# Edits to a minibinder against an OmdA domain protein

The target was an OmdA domain containing protein from Actinomycetes.

Target sequence: MLSGVEVLVADRAGWRGWLAQHHATEPAAWVILTKKGGTVTALSYEDAVLEALCFGWIDGQGRGRDAETTFIRFTPRGPKSKWSMSNVRRVALLEDEGLMTDAGRAVIEAAQADGRWDAAIAAD

Starting binder sequence: MALRVFEDGEYTDADGKTYTYPFEIELVSSSSSSATYSPQEVLDELIDMFNLDPEELIEDLEDMLGDSSNGEFTFEYTDPDGNDVTWVIRRV

Predicted complex (target, then binder):
Amino acid sequence: MLSGVEVLVADRAGWRGWLAQHHATEPAAWVILTKKGGTVTALSYEDAVLEALCFGWIDGQGRGRDAETTFIRFTPRGPKSKWSMSNVRRVALLEDEGLMTDAGRAVIEAAQADGRWDAAIAAD
Amino acid sequence: MALRVFEDGEYTDADGKTYTYPFEIELVSSSSSSATYSPQEVLDELIDMFNLDPEELIEDLEDMLGDSSNGEFTFEYTDPDGNDVTWVIRRV
């Protein structure tokens, strides 16, 4: 079983707050999301991905938790991680909204420098 | 054994709308040697697990293929019959 602390937050702002406090020191987080029809948290998968992008984190594994909830595992984005065109578009939106952080920009700059960013755009 | 979701593969939602998805979904393990699954069933569960919008599913799957050296996303759940199953999804 892969490592990571379990994280339950009320909403998107709670997840962003956790990332702001912990993104540089925690190696992984198993974030609790609500399955379709559930009400355990207002944090959606999409909003979790958006905030992770802001801090240079990425998802990679899901696991059922119980009848109403699912885990999604977030980690810092590695130096060899692939980028998708959908993530490139999301970064542009996050920059326009003023939500991107220096941590996220550092990861993006690395991908731009080694060609992974341009590869994502060309694959689209 | 691999389940494939590819360009002419289809997912049909509860409203009868049909989508085509260019992804491969492969069975990694199952606690049942006799259980079988359709691409529709596996995608239905993935959509349910993450409360996804079928109209956005390609973008969400691309995000789920996030940080790995091989561009894969692994997910596991217990099916309605009590079988534990693990899948990996990747771009084709």
């Amino acid at each position: 079983m892969l490592s990571g602390v379990e994280v339950l937050v009320a909403d998107r702002a709670g997840w962003r707050g956790w990332l702001a406090q912990h993104h540089a020191t925690e190696p992984a987080a198993w974030v609790i999301l609500t399955k379709k029809g559930g009400t355990v948290t207002a944090l959606s998968y999409e909003d979790a991905v958006l905030e992770a992008l802001c801090f240079g984190w990425i998802d990679g594994q899901g696991r059922g938790r119980d009848a109403e909830t699912t885990f999604i595992r977030f980690t810092p984005r590695g130096p060899k991680s692939k980028w998708s065109m959908s993530n490139v578009r999301r970064v542009a939106l996050l920059e326009d909204e003023g939500l991107m952080t220096d941590a996220g920009r550092a990861v993006i700059e690395a991908a731009q420098a080694d060609g992974r960013w341009d590869a994502a755009i060309a694959a689209d | 054994m691999a389940l494939r979701v590819f360009e002419d593969g289809e997912y049909t939602d509860a409203d009868g709308k049909t989508y085509t998805y260019p992804f491969e979904i492969e069975l990694v393990s199952s606690s049942s040697s006799s259980a079988t699954y359709s691409p529709q069933e596996v995608l239905d569960e993935l959509i349910d697990m993450f409360n996804l919008d079928p109209e956005e599913l390609i973008e969400d799957l691309e995000d789920m293929l996030g940080d790995s050296s091989n561009g894969e996303f692994t997910f596991e759940y217990t099916d309605p019959d009590g079988n534990d199953v693990t899948w990996v999804i990747r771009r084709v």

All structures and effects on binding described here are a model's estimates, and none was measured.

Variant 1. After the edit of phenylalanine 73 to leucine, the binder was predicted to hold the target more loosely than the starting design, which was the current lead. Phe73, in the binder's fourth strand, had lain across the target's strand residues Gly60, Gln61, Gly62 and Ile72, whereas leucine reached only Gly60. Glycines leave backbone exposed, which a flat ring probably covered better. The binder's first helix also lost hydrogen bonds to target Lys36 and Thr70, although it gained a salt bridge to Lys35.

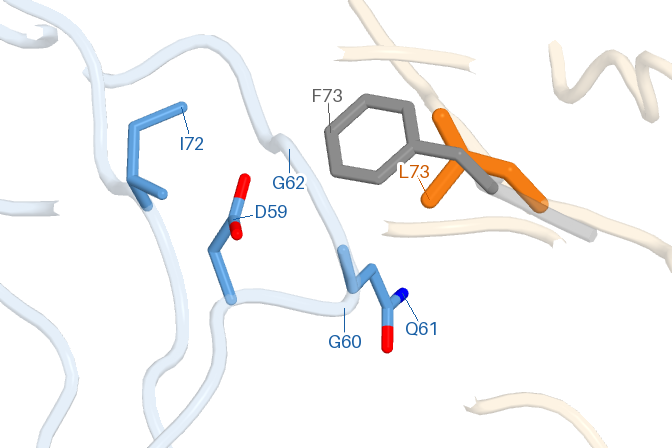
Phenylalanine 73 to leucine near target Gly60, Gln61, Gly62 and Ile72, with the old side chain gray, the new one orange and target residues blue. These views use one predicted model apiece and draw its polar contacts as dashes; the text goes by what most predictions agree on, which may be fewer bonds.

Variant 2. Together, glutamate 59 to isoleucine and serine 68 to tryptophan were predicted to be highly detrimental to binding. Glu59, in the binder's second helix, had formed a salt bridge with target Arg90, and the loop residue Ser68 had grazed target Ser81 and Lys82. The variant could not be placed reliably on the target. Lost charge pairing or added bulk could have been responsible.

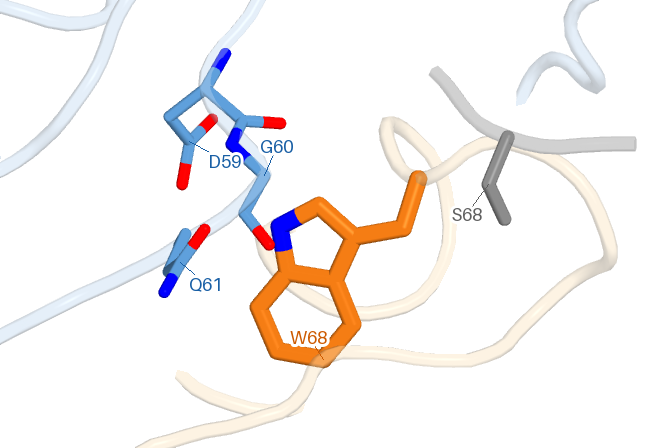
Serine 68 to tryptophan, with the variant laid onto the earlier design's pose, near target Asp59, Gly60 and Gln61.

Variant 3. Against the current lead, the phenylalanine 75 to threonine variant lost heavily on predicted affinity. Phe75, in the binder's fourth strand, had rested on target Gly62, and with threonine no dependable binding arrangement emerged. The size of the loss suggested that the ring might also support the binder's own fold.

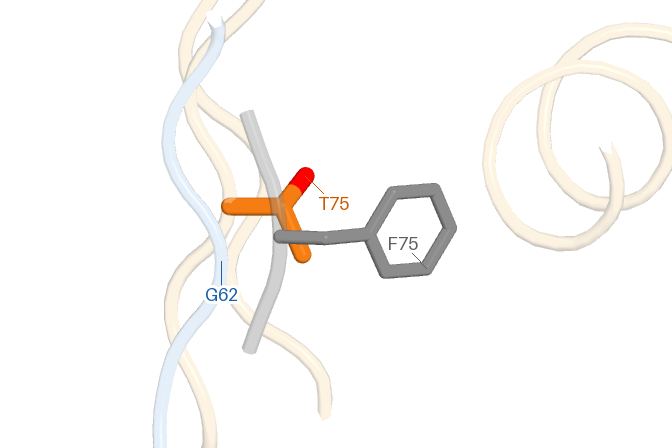
Phenylalanine 75 to threonine beside target Gly62.

Variant 4. The leucine 52 to glutamine variant was expected to bind about as well as the current lead. This binder loop position only skimmed target Tyr45 before the edit, and Tyr45 and Glu46 after it, so it probably had little need for a hydrophobic side chain. The binder's neighboring Asn51 gained a hydrogen bond to the backbone of target Thr34, while its Phe50 and Phe73 lost some packing.

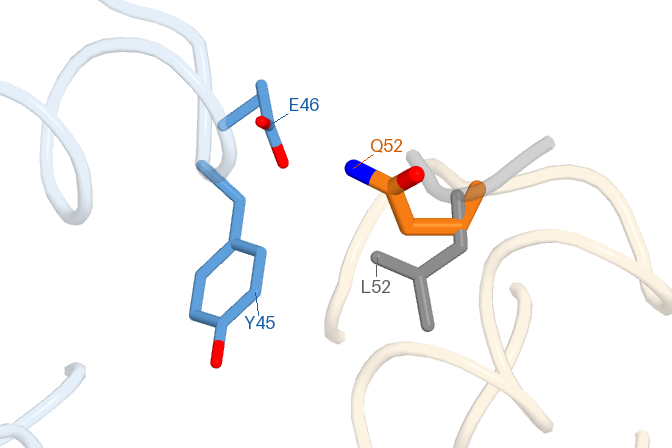
Leucine 52 to glutamine near target Tyr45 and Glu46.

Variant 5. With aspartate 67 changed to tyrosine, the modelled grip on the target was about as tight as the current lead's. Asp67, in the binder's second helix, had touched target Ile58, Arg77 and Ser81. Tyrosine instead lay against target Val49, Asp59 and Asn87 and hydrogen-bonded to Arg90. The helix apparently traded its contacts for others of similar worth.

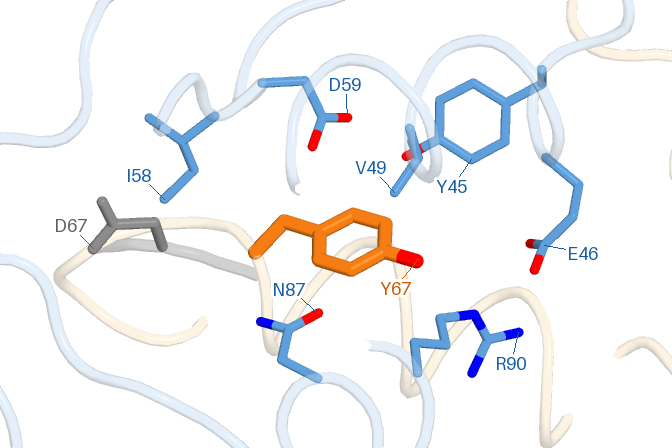
Aspartate 67 to tyrosine, with the old binder laid onto the new pose, near target Val49, Ile58, Asp59, Asn87 and Arg90.

Variant 6. Phenylalanine 73 to arginine was predicted to be detrimental to binding. Arginine formed a salt bridge with target Asp59 and a hydrogen bond to the backbone of Gly60, but gave up the ring's packing on Gln61, Gly62 and Ile72. The binder's first helix again lost its hydrogen bonds to target Lys36 and Thr70. The new polar contacts seemed insufficient compensation.

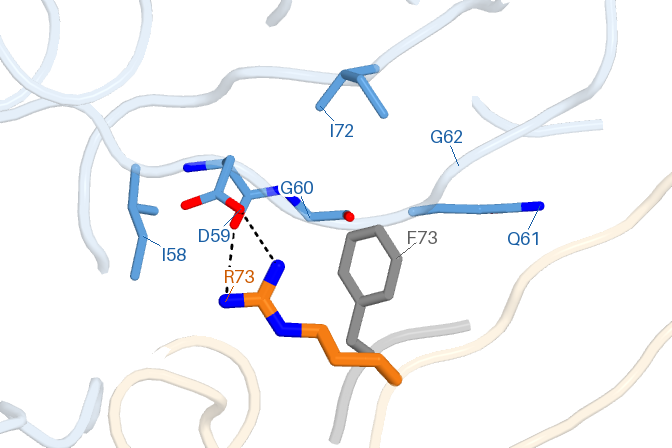
Phenylalanine 73 to arginine near target Asp59, Gly60, Gln61, Gly62 and Ile72.

Variant 7. The variant combining glutamate 45 to proline with phenylalanine 73 to isoleucine fell behind the current lead on predicted affinity. Glu45, in the binder's first helix, had brushed target Lys35, whereas proline made no lasting contact. Isoleucine, like leucine, reached only target Gly60, and the hydrogen bonds to Lys36 and Thr70 again disappeared. Reduced coverage was a plausible cause, but proline may also have disturbed the helix.

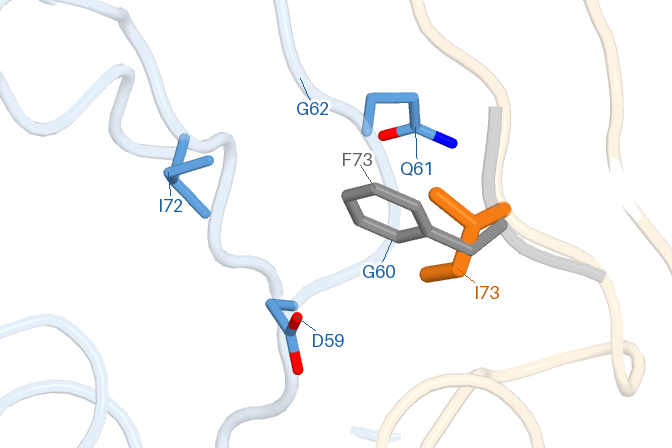
Phenylalanine 73 to isoleucine near target Gly60, Gln61, Gly62 and Ile72.

Variant 8. With aspartate 48 to tryptophan and phenylalanine 75 to tyrosine, computed binding was far weaker. Asp48, in the binder's first helix, had shared a backbone hydrogen bond with target Lys36, and Phe75 had covered target Gly62. The variant's position on the target was uncertain. Either the bulky tryptophan or the added hydroxyl might have been poorly accommodated.

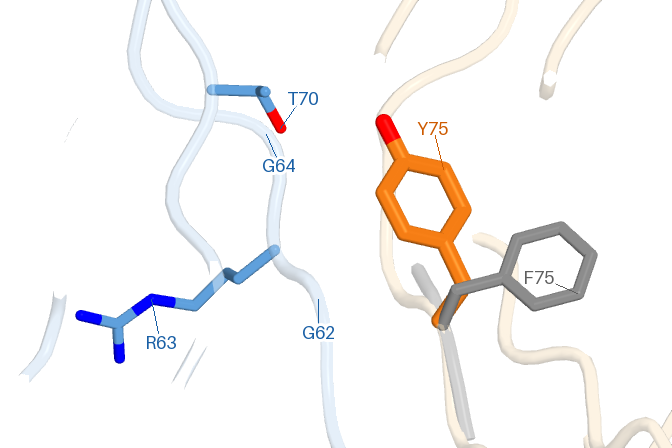
Phenylalanine 75 to tyrosine near target Gly62, Arg63, Gly64 and Thr70.

Variant 9. After threonine 74 was changed to glutamine, the binder was predicted to hold on about as tightly as the current lead. Thr74, in the binder's fourth strand, had paired through its backbone with target Gly60 and Gly62, and glutamine kept the Gly62 bond. Reliance on the main chain probably explained why the side chain mattered little.

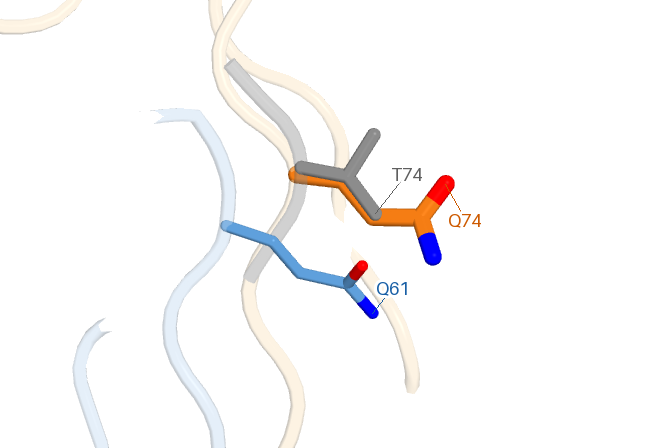
Threonine 74 to glutamine beside target Gln61.

Variant 10. Applied together, glutamate 59 to tyrosine and phenylalanine 73 to glutamine were predicted to weaken binding. Tyrosine lost the salt bridge to target Arg90 and found no stable partner. Glutamine touched target Gly60 and hydrogen-bonded to its backbone, but left Gln61, Gly62 and Ile72. The binder's Asp48 also lost its bond to target Lys36. The effects of the two edits could not be separated.

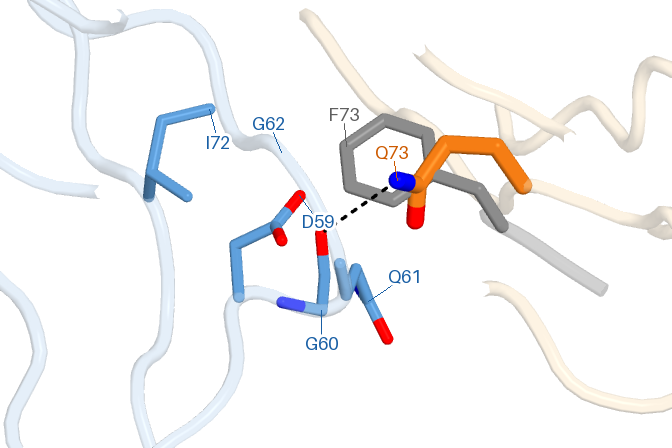
Phenylalanine 73 to glutamine near target Asp59, Gly60, Gln61, Gly62 and Ile72.

Variant 11. Against the current lead, the variant with aspartate 60 to threonine and phenylalanine 73 to glutamine won on predicted affinity. Asp60, in the binder's second helix, had packed against target Tyr45 while lying near the similarly negative Glu46. Threonine kept the packing without the charge. Gln73 touched only target Gly60, but unlike in the other position 73 variants, the backbone bond to target Lys36 survived. Relief of repulsion may have outweighed the lost ring, although neither edit was tested alone. Both were carried forward in the new lead.

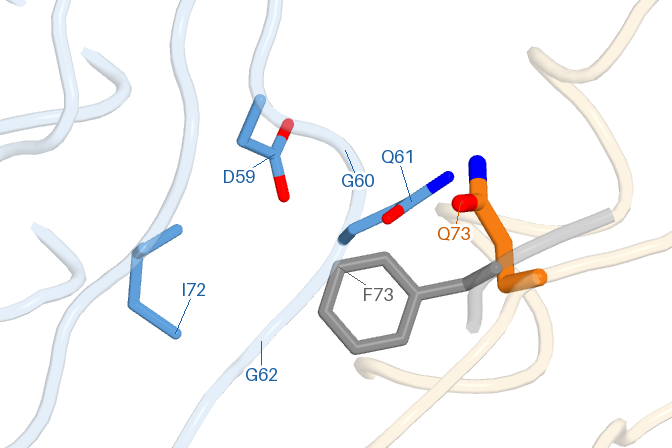
Phenylalanine 73 to glutamine, in the variant with Thr60, near target Gly60, Gln61, Gly62 and Ile72.

Variant 12. The glycine 66 to alanine variant was expected to bind better than the current lead. Gly66, in the binder's second helix, had only grazed the target loop at Lys82, Trp83 and Ser84, whereas alanine settled against Ser84. The methyl group probably filled a small gap and may have steadied the helix. The binder's Gln73 gained a hydrogen bond to the backbone of target Gln61, while its Asp63 lost a salt bridge with target Arg90. This variant became the current lead.

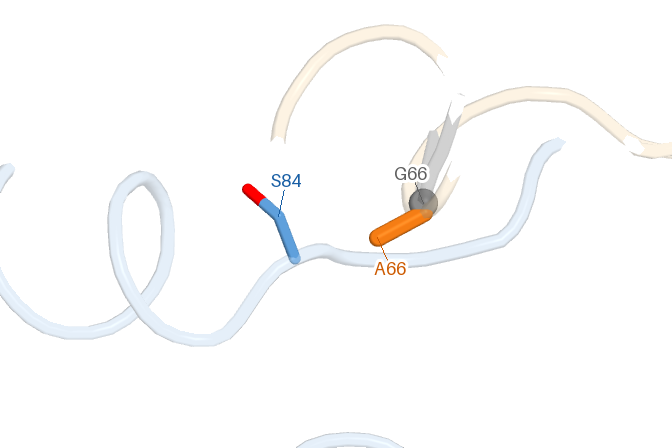
Glycine 66 to alanine beside target Ser84.

Variant 13. After serine 69 to glutamate and threonine 74 to isoleucine, the binder's predicted hold was much like the current lead's. Binder loop position 69 still touched target Lys80, without forming a salt bridge. Isoleucine, β-branched like threonine, kept both the packing on target Gln61 and the backbone bond to Gly62, consistent with a tolerant position. Neither edit was retained.

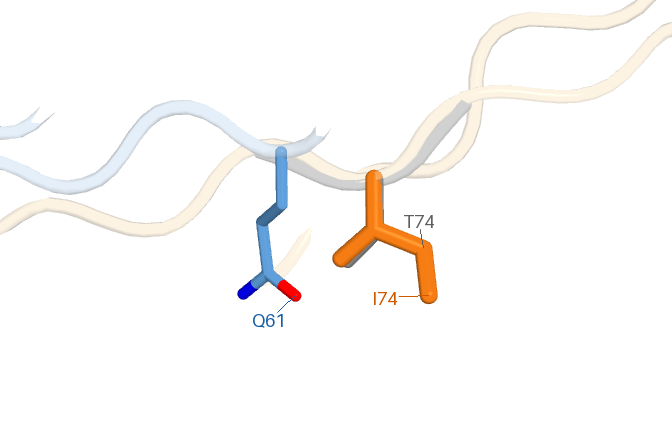
Threonine 74 to isoleucine beside target Gln61.

Variant 14. Phenylalanine 50 to tyrosine was predicted to be detrimental to binding. Both rings, in the binder's first helix, packed against target Tyr45 and Ile72. However, the binder's Met64 lost contact with target Gly60, and its Thr74 lost the backbone bond to target Gly62. The hydroxyl may have fitted poorly in this hydrophobic patch and shifted the binder.

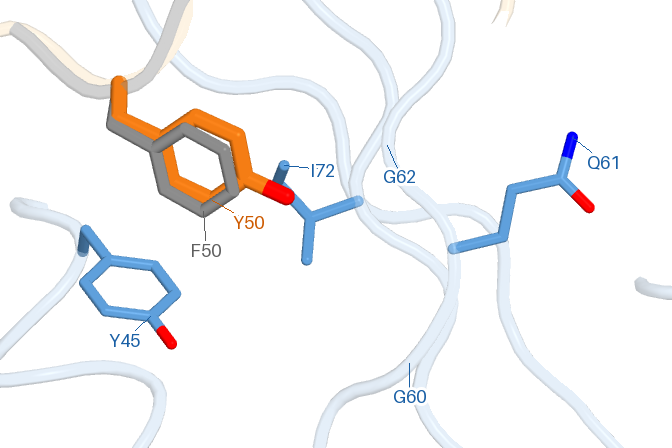
Phenylalanine 50 to tyrosine near target Tyr45, Gly60, Gly62 and Ile72.

Variant 15. Tested alone, serine 69 to glutamate tied with the current lead on predicted affinity. Glutamate touched target Lys80 as serine had, and the binder's Glu76 gained packing on target Arg63. Again no salt bridge formed with Lys80, perhaps because both flexible side chains remained exposed to water.

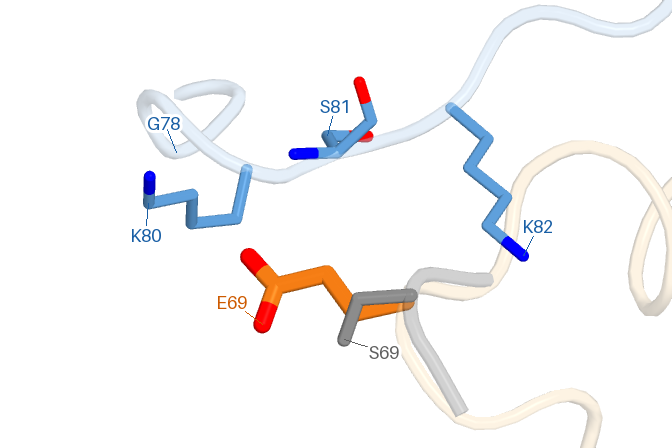
Serine 69 to glutamate near target Lys80, Ser81 and Lys82.

Variant 16. The threonine 20 to proline variant was expected to bind far worse than the current lead. Neither residue, in the binder's second strand, made sustained contact with the target, so contacts did not explain the loss. Proline lacks a backbone NH and may have disrupted the binder's sheet.

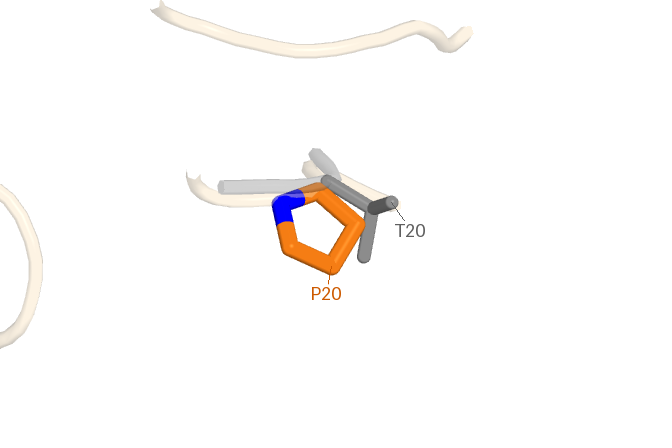
Threonine 20 to proline, with no target residue close enough to be drawn.

The best design overall was variant 12, which carried aspartate 60 to threonine, glycine 66 to alanine and phenylalanine 73 to glutamine. It was predicted to bind far better than the starting design, with a confidently modelled interface.

Final binder sequence: MALRVFEDGEYTDADGKTYTYPFEIELVSSSSSSATYSPQEVLDELIDMFNLDPEELIETLEDMLADSSNGEQTFEYTDPDGNDVTWVIRRV

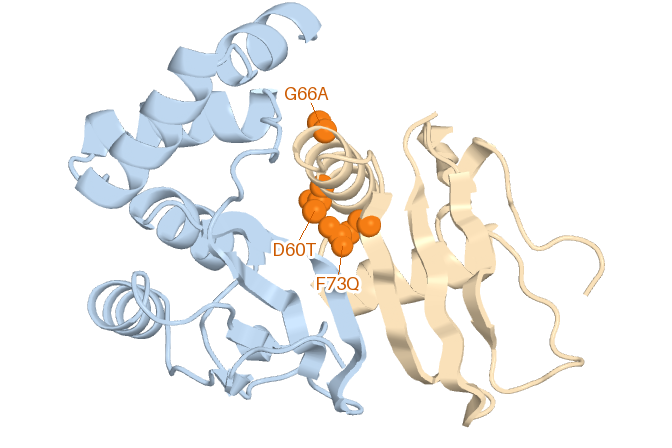
The final complex, with the target pale blue, the binder pale orange and the side chains that differ from the start as orange spheres.

The predictions favored a binder strand running along target Gly60 to Gly64, with backbone bonds from binder positions 74 and 76 and a salt bridge from Glu76 to target Arg63. Position 74 accepted varied side chains, whereas position 75 was best left as phenylalanine. At binder position 73, leucine and arginine were inferior to phenylalanine, and glutamine was favored only alongside Thr60.

In the binder's helices, the predictions favored phenylalanine at 50 against target Tyr45 and Ile72, an uncharged residue at 60 near target Glu46, and alanine at 66 against target Ser84. Binder Met49 covered target Gly62, Arg63 and Thr70, and binder Asp63 hydrogen-bonded to target Ser86. The binder's Asp67 engaged target Arg77, Asn87 and the loop around Ser84, although tyrosine had been tolerated there earlier.

The predictions disfavored a hydroxyl on the binder's ring at 50, threonine at 75 and proline at 20. Replacing Glu59, proline at 45 and tryptophan at 48 or 68 were also suspect, but were tested only in combination with other edits.